Nanobody Design Against a Gifsy-1 Prophage Protein

A lone arginine stands out on one face of a Gifsy-1 prophage protein, the only positive side chain in a site of glutamates, aspartates and small or aliphatic residues. This face was the target for a 114-residue nanobody.

Target sequence: MKRFISTLVLLCLLTLPAVSQELEEELRFKPGASSIQIKRGIARGESMRFLLGARGGQKMNVVVQSLENNAIFEVVGDGGPLGNSQESAGKQKWSGTLPGYADGTYAIIVSSTRGGSEFNLYVEIR

Starting nanobody: QVQLVESGGGLVQAGGSLRLSCAASGSTLRFLKMGWYRQAPGKQRELVAAIYLRGRIEYADSVKGRFTLSRDNAKNTVYLQMNSLKPEDTAVYYCNVSLRTDYWGQGTQVTVSS

The two are predicted to dock like this:
Amino acid sequence: MKRFISTLVLLCLLTLPAVSQELEEELRFKPGASSIQIKRGIARGESMRFLLGARGGQKMNVVVQSLENNAIFEVVGDGGPLGNSQESAGKQKWSGTLPGYADGTYAIIVSSTRGGSEFNLYVEIR
Amino acid sequence: QVQLVESGGGLVQAGGSLRLSCAASGSTLRFLKMGWYRQAPGKQRELVAAIYLRGRIEYADSVKGRFTLSRDNAKNTVYLQMNSLKPEDTAVYYCNVSLRTDYWGQGTQVTVSS
């Protein structure tokens, strides 16, 4: 009987993540395309970081849709979240002019307000 | 969480060289930006050099041709090779990395004497 208690405690320790809860994928537009749409899933407590390159001054549009209306995102550049400080909250739609003048690296971080999420992500750069 | 370990600063005569290094730990994700800023007394902190995730490197005009930034992705480390140092390069040099937010080192003093 005491051995089952020790096993349960060990399982709790084994569930503590030593690894980042954030997954990472590069977005690659098809040649000549200005937009991409992808379908992905995240488990409970996960987020997915989508990386892309873009030039300063371009306008980016981002939309996320999810089956349970629970996917949200944040857009981040090399200087932190894009927009004013209040625009760092999770979003389901966002448009903005990208800062900077050099080829920049940007991230769209998709997470869930509750549980796991299966979502469509639409990204357009024009 | 993210920790930055800077080394390589010090005192050097004009025309000399120094190599700064900054090792980042505490994250397995690739940084969007890694690089160096500097701040001289009475001046604002300014960019010296940055390398972006996709390998583009940006230099301040005042250091182009004299400083070289490089990155070892396996060690999450950036190096700043500073050649032909001038008294005007005297400053505290801060390592900078970007993930979701910016992280800063504590700074290392570089002093270039005449």
């Amino acid at each position: 009987m005491k051995r089952f208690i020790s096993t349960l405690v060990l399982l709790c320790l084994l569930t503590l993540p030593a690894v980042s809860q954030e997954l990472e994928e590069e977005l690659r537009f098809k040649p000549g395309a200005s937009s991409i749409q992808i379908k992905r899933g995240i488990a409970r407590g996960e987020s997915m970081r989508f990386l892309l390159g873009a030039r300063g001054g371009q306008k980016m549009n981002v939309v996320v849709q999810s089956l349970e209306n629970n996917a949200i995102f944040e857009v981040v550049g090399d200087g932190g979240p894009l927009g004013n400080s209040q625009e760092s909250a999770g979003k389901q739609k966002w448009s903005g002019t990208l800062p900077g003048y050099a080829d920049g690296t940007y991230a769209i971080i998709v997470s869930s307000t509750r549980g796991g999420s299966e979502f469509n992500l639409y990204v357009e750069i024009r | 969480q993210v920790q930055l370990v800077e080394s390589g600063g010090g005192l050097v005569q004009a025309g000399g060289s120094l190599r700064l290094s900054c090792a980042a730990s505490g994250s397995t994700l690739r940084f969007l930006k890694m690089g160096w800023y500097r701040q001289a007394p009475g001046k604002q902190r300014e960019l010296v050099a940055a390398i972006y995730l996709r390998g583009r490197i940006e230099y301040a005009d005042s250091v182009k041709g004299r400083f070289t930034l490089s990155r070892d992705n396996a060690k999450n480390t950036v190096y700043l090779q500073m050649n032909s140092l001038k008294p005007e390069d005297t400053a505290v040099y801060y390592c900078n990395v970007s993930l979701r937010t910016d992280y800063w080192g504590q700074g290392t003093q570089v002093t270039v004497s005449s």

All structures and outcomes here were computed, and no experiment supports them. Residues are numbered sequentially along each chain, not by an antibody scheme. Each trial mutated the best nanobody so far, called the reference, and was compared with it.

In the starting model, the nanobody's CDR1 loop lay against that arginine, target R49, and the nearby E22, E24 and E26. CDR2 reached target E26, L51, D103 and T105, CDR3 met target E74, and all three loops touched target D78.

Trial 1. L29F/R100Y was predicted to destabilize the complex greatly. In the reference, L29 of CDR1 packed against target E22, E24 and R49, while R100 of CDR3 formed a salt bridge with target E74. With aromatic rings at both positions, no reliable pose emerged, and the two effects could not be separated.

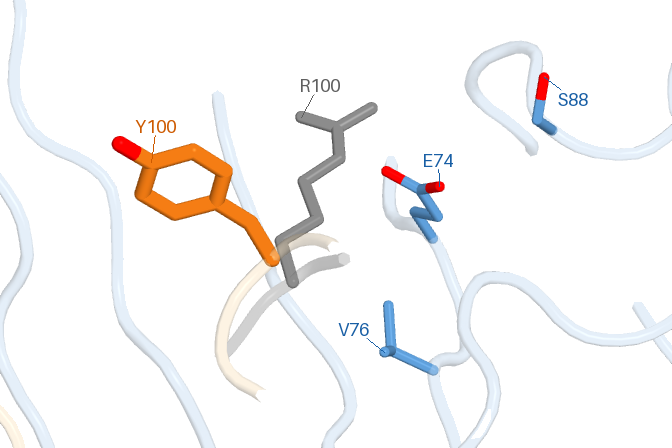
R100Y overlaid on the earlier pose near target E74, V76 and S88, with the old side chain gray, the new one orange and target residues blue. Here and below, any dashes link polar atoms that lie close in one sampled model; the text counts only contacts that most of the models share.

Trial 2. R100D left the predicted stability about the same. The salt bridge to target E74 disappeared, and the aspartate only grazed target V76, P81 and I109. Since even charge reversal was tolerated, that bridge probably contributed little overall. The starting design remained the reference.

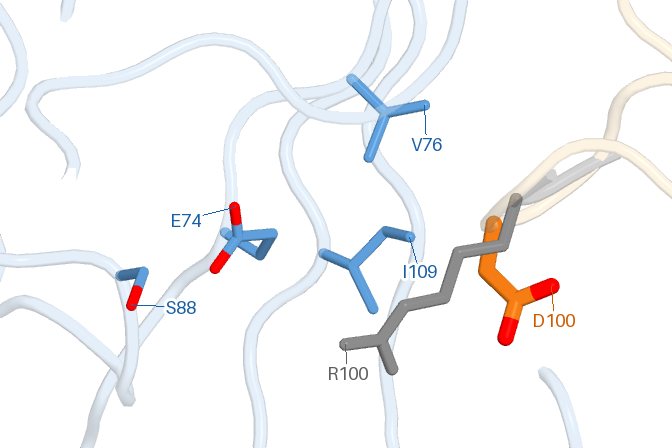
R100D beside target E74, V76, S88 and I109.

Trial 3. For L32Q/L99W, the prediction was severe destabilization. L32 in CDR1 had lightly touched a largely nonpolar target patch including L51, V76 and A107, and L99 in CDR3 had brushed target R49 and V76. The variant could not be placed reliably. A polar amide may have suited the patch poorly, or tryptophan may have been too large.

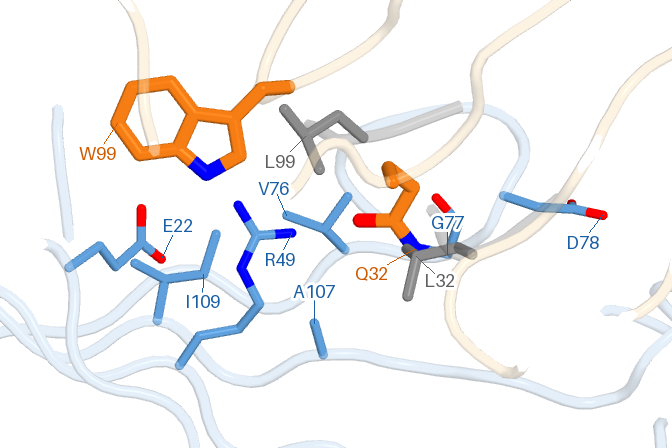
L32Q/L99W with target R49, V76, A107 and I109.

Trial 4. L32Q/R100F was also predicted to destabilize the complex heavily, leaving no dependable pose. It again put an amide at the nonpolar patch, and replaced the partner of target E74 with a ring. L32Q was common to this trial and the previous one, but was never tested alone.

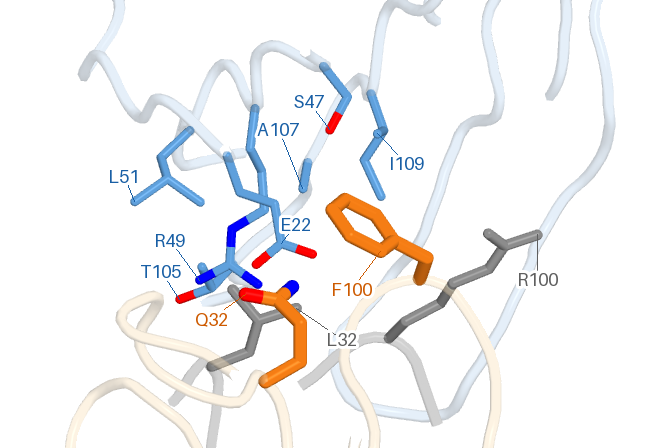
L32Q/R100F near target R49, L51, A107 and I109.

Trial 5. K33Y destabilized the predicted complex. The CDR1 lysine had packed against target D78, where a flexible, positive side chain is a natural neighbor. Tyrosine gave no trustworthy pose, perhaps because a rigid, neutral ring fitted less well beside the aspartate.

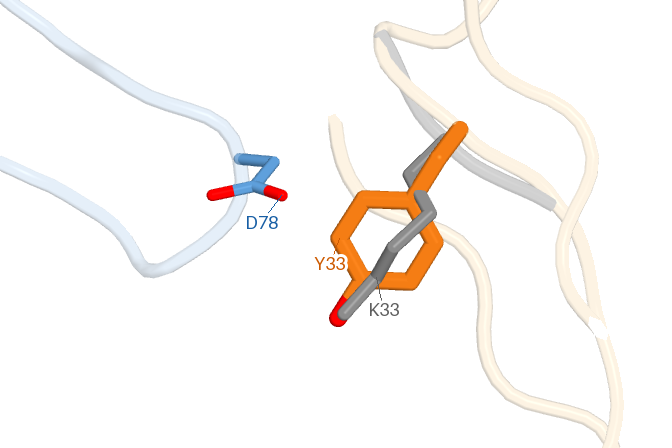
K33Y overlaid on the earlier pose beside target D78.

Trial 6. R100Y alone was predicted to destabilize the complex greatly, and the pose was again uncertain. Aspartate had also removed the bridge to target E74 without such a penalty, so the shape or bulk of the ring was a likelier cause than the lost charge. This mutation could by itself account for the outcome of trial 1.

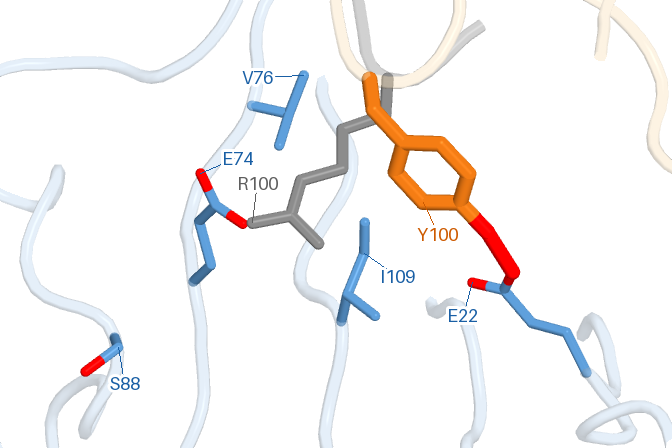
R100Y near target E74, V76 and I109.

Trial 7. Strong destabilization was predicted for L29E/Y52W, which had no reliable pose. L29E placed a carboxylate where leucine had packed against target E22 and E24, inviting repulsion. Y52W enlarged a CDR2 ring that had rested on target D78. Either could have been responsible.

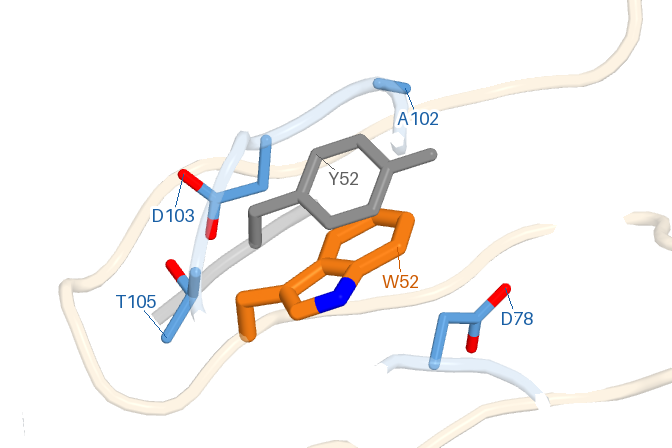
Y52W with target D78, A102, D103 and T105.

Trial 8. R30Y/R100Y greatly destabilized the modelled complex. R30 in CDR1 had formed salt bridges with target E24 and E26 and a backbone hydrogen bond to target R49. Tyrosine cannot make those bridges, but R100Y alone had already left the pose uncertain, so the result said little about position 30.

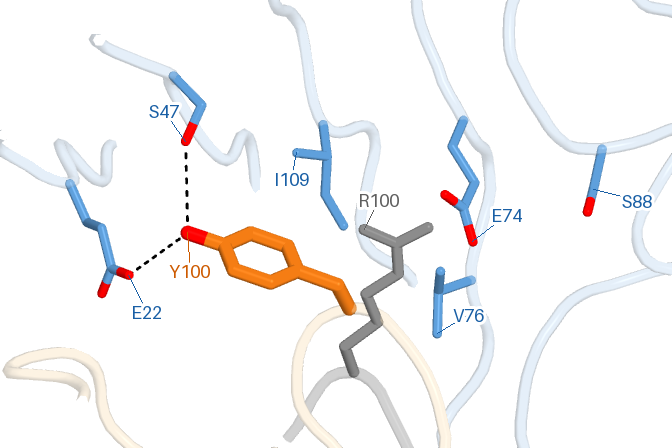
R100Y among target E74, V76, S88 and I109.

Trial 9. With L29F/Y52L, the complex was predicted to be much less stable. The pair added a ring against target E22, E24 and R49 and removed the one resting on target D78. No credible pose remained to show which exchange mattered.

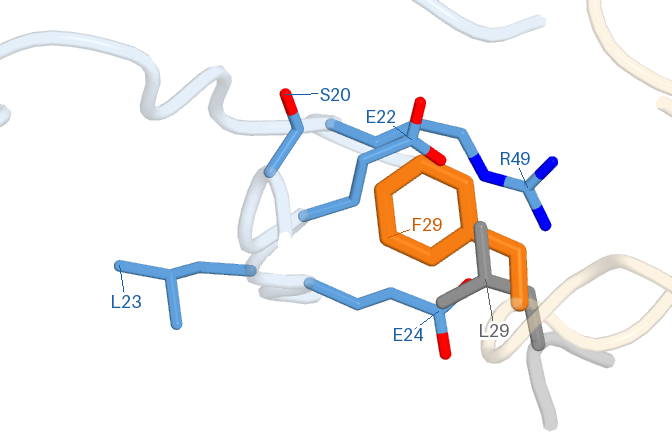
L29F beside target E22, E24 and R49.

Trial 10. D102N was predicted to stabilize the complex. The CDR3 aspartate had made only faint contact with target D78 and G79. Asparagine formed a hydrogen bond to the backbone of target G79, and nanobody L32 gained packing on target G77. An amide of nearly the same size can donate hydrogen bonds and probably relieved repulsion from target D78. This variant became the reference.

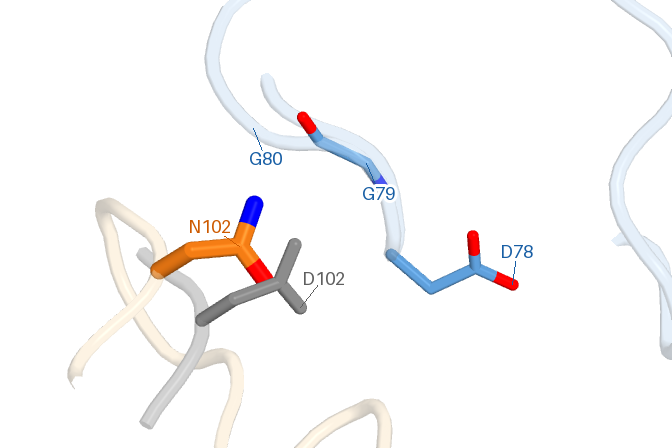
D102N beside target D78, G79 and G80.

Trial 11. R30N/L53V was predicted to destabilize the complex severely and yielded no dependable pose. Asparagine lacked the charge and reach with which R30 had bridged target E24 and E26. Valine shortened a CDR2 residue that only brushed target L51 and D103. The lost bridges seemed the likelier cause, although neither mutation was isolated.

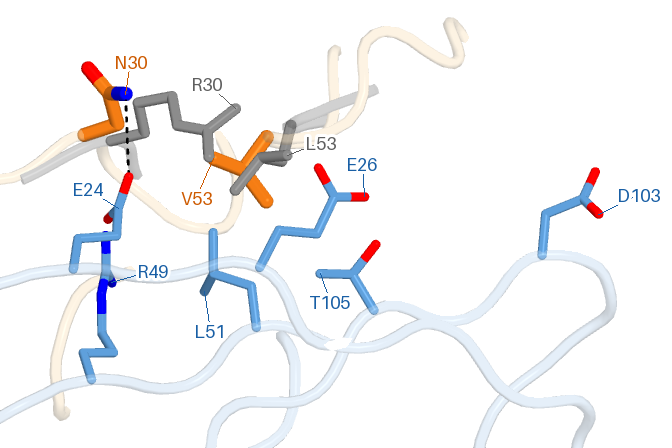
R30N/L53V with target E24, E26, L51 and D103.

Trial 12. R56S/T101I stabilized the predicted complex and became the reference. In CDR2, R56 had by then only skimmed target A102, and serine lightly touched both A102 and D103. In CDR3, T101 had packed on target P81, whereas isoleucine kept no steady contact. These contacts did not explain the gain, though a smaller residue at 56 may have let CDR2 settle closer to the target.

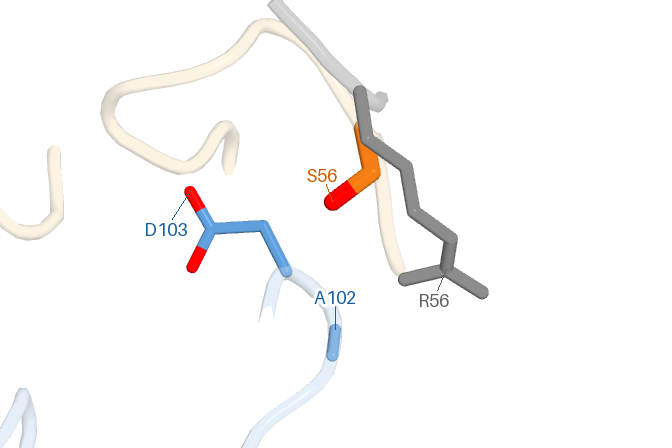
R56S next to target A102 and D103.

Trial 13. Destabilization was predicted for L29G/I101V. Glycine gave up the leucine's packing on target E22, E24 and R49, retaining only faint contact with the last two, while V101 gained packing on target P81. Nanobody L32 and L53 picked up target T105, and R30 added a backbone hydrogen bond to target E24. However, nanobody Y52 lost its packing on target A102 and D103, and L53 its backbone bond to D103. The losses apparently outweighed the gains.

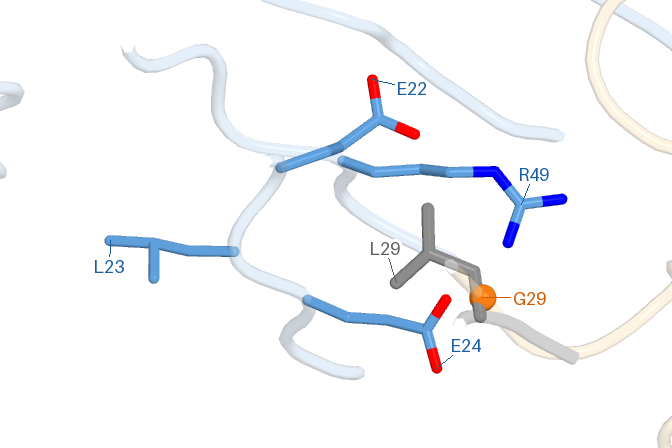
L29G near target E22, E24 and R49.

Trial 14. Y52F/S56K was predicted to destabilize the complex. Phenylalanine kept the tyrosine's packing on target D78, A102 and D103. Lysine made a hydrogen bond to the backbone of target A102, which serine had only grazed, and nanobody E58 also packed on A102. These added contacts left the decline unexplained; the missing hydroxyl or a long side chain at 56 may have carried a cost.

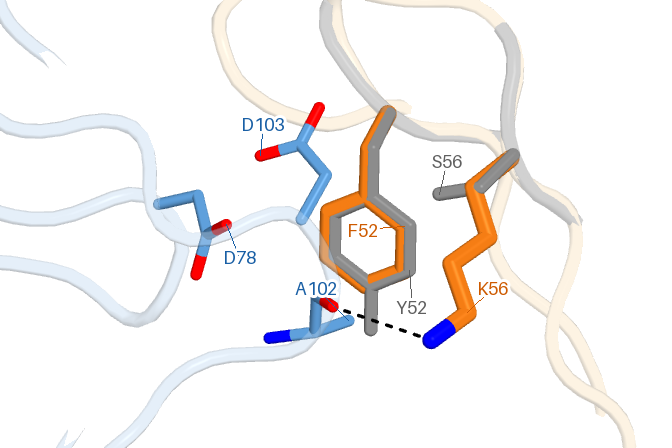
Y52F/S56K with target D78, A102 and D103.

Trial 15. S98L/R100D was predicted to stabilize the complex, and both mutations were carried forward. In CDR3, S98 had packed on target D78 and hydrogen-bonded to its backbone. Leucine gave up the bond but packed across target V76, D78 and G80. D100 lost the arginine's salt bridge to target E74 and its packing on I109, and sat near the like charge of E74.

CDR1 contacts changed too. S27 and the T28 backbone gained hydrogen bonds to target E22, L32 traded target G77 for V76, and K33 lost its contacts with target D78. Because R100D had been neutral in trial 2, nonpolar packing by L98 was a plausible source of the gain, but S98L was never tested alone.

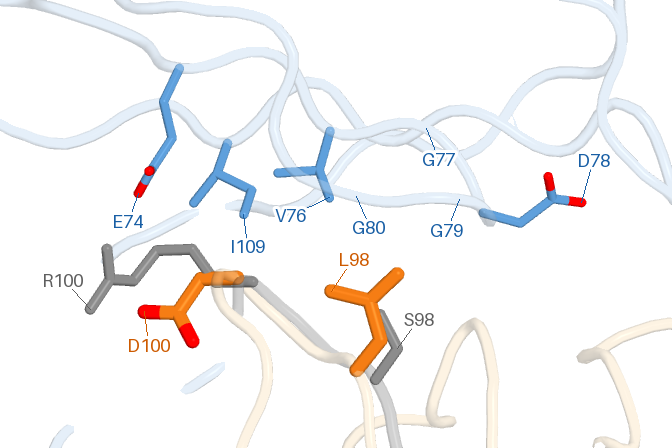
S98L/R100D with target E74, V76, D78 and G80.

Trial 16. S56R/I57T sharply destabilized the modelled complex, and no reliable pose was found. S56 had by now formed a hydrogen bond to target D103, while its CDR2 neighbor I57 had no steady target contact. Arginine had been accommodated at 56 in the starting design, but may no longer have fitted. Threonine might instead have disturbed the loop's own support.

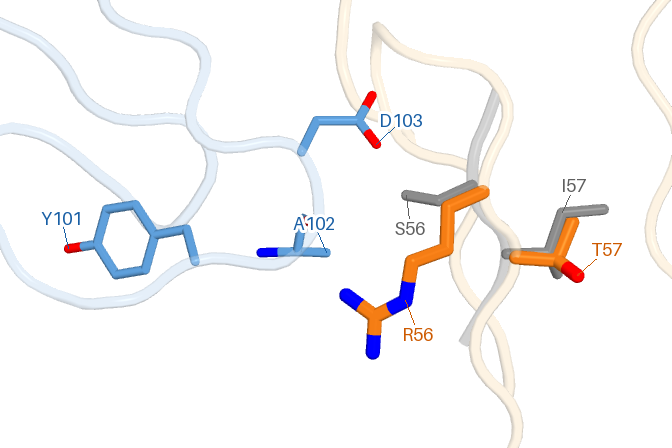
S56R/I57T overlaid on the earlier pose near target Y101, A102 and D103.

Trial 17. The prediction for G26D was a large destabilization, with an uncertain pose. This CDR1 glycine had lain just within reach of target E22. Aspartate may have repelled that glutamate, or restricted a backbone shape that needed glycine.

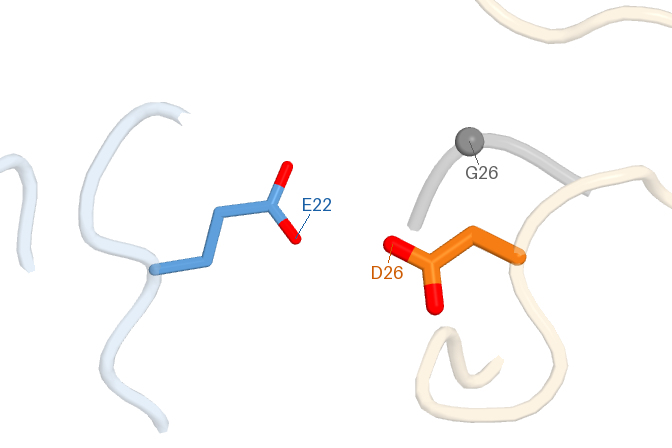
G26D overlaid on the earlier pose beside target E22.

Trial 18. S27N/L53F was predicted to destabilize the complex greatly. Asparagine lost the serine's hydrogen bond to target E22, and the bond from the nanobody's T28 backbone went too. Phenylalanine packed on target E26, L51, L52 and T105, but without the backbone bond that L53 had made to target D103. Nanobody L32 moved from target D78 to Y106 and A107, K33 regained a bond to the target D78 backbone, and Y52 left target A102. The new contacts apparently could not replace the anchors at E22 and D103.

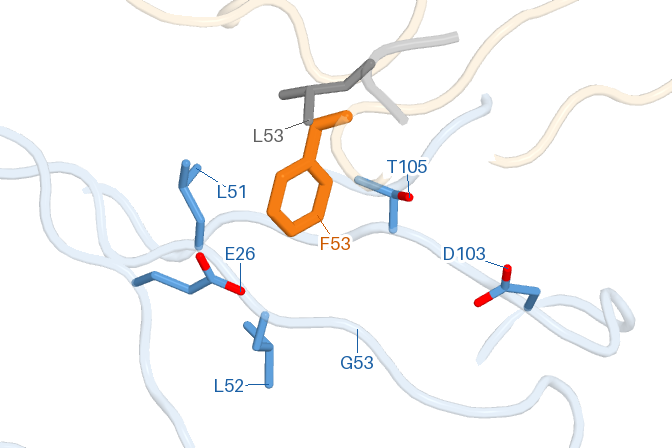
L53F among target E26, L51, D103 and T105.

Trial 19. I57T/I101T severely destabilized the predicted complex and gave no trustworthy pose. Nanobody I57 had no steady target contact and I101 only brushed target P81, so direct contacts offered little explanation. Threonine at 101 had been tolerated in early designs, and I57T also featured in trial 16. This suggested, without proving, that I57 supported the nanobody's own structure.

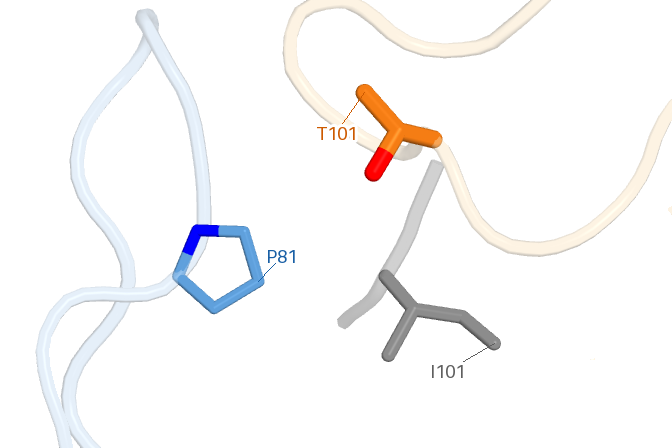
I101T overlaid on the earlier pose near target P81.

The best design was that of trial 15, carrying R56S/S98L/R100D/T101I/D102N. Its predicted complex was far more stable than the starting one, with a confidently modelled interface.

Final nanobody: QVQLVESGGGLVQAGGSLRLSCAASGSTLRFLKMGWYRQAPGKQRELVAAIYLRGSIEYADSVKGRFTLSRDNAKNTVYLQMNSLKPEDTAVYYCNVLLDINYWGQGTQVTVSS

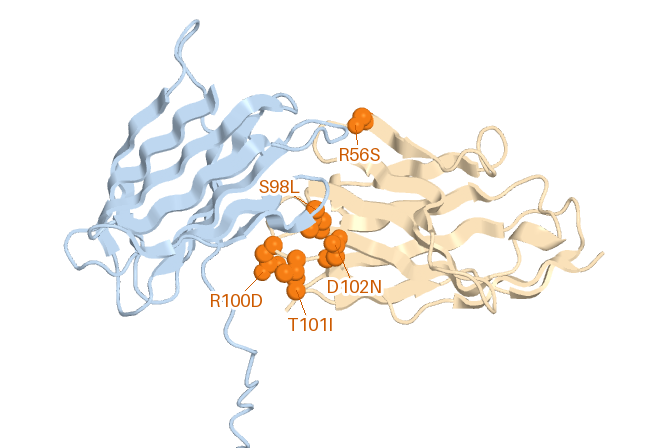
The final complex, with the target pale blue, the nanobody pale orange and side chains that differ from the start as orange spheres.

The predictions favored a binder that met this acidic face with hydrogen bonds and well-placed positive charge. In CDR1, S27 and the T28 backbone bonded to target E22, L29 packed on target E22, E24 and R49, and R30 bridged target E24 and E26. In CDR2, R54 also bridged target E26, the Y52 ring rested on target D78, A102 and D103, and a small serine at 56 joined the backbone of residues 53 to 55 in bonding to target D103. Leucines at binder positions 32 and 98 covered target V76 and D78, and a neutral amide was preferred to an acid at 102, near target D78 and G79.

The predictions argued against tyrosine at binder positions 33 and 100 and aspartate at 26. Less certainly, because the mutations came in pairs, they discouraged replacing L29, R30, L32, Y52, L53 or I57. Charge matching alone was an incomplete guide, since the salt bridge to target E74 was dispensable, and added contacts brought no predicted benefit when the bonds to target E22 or D103 were lost.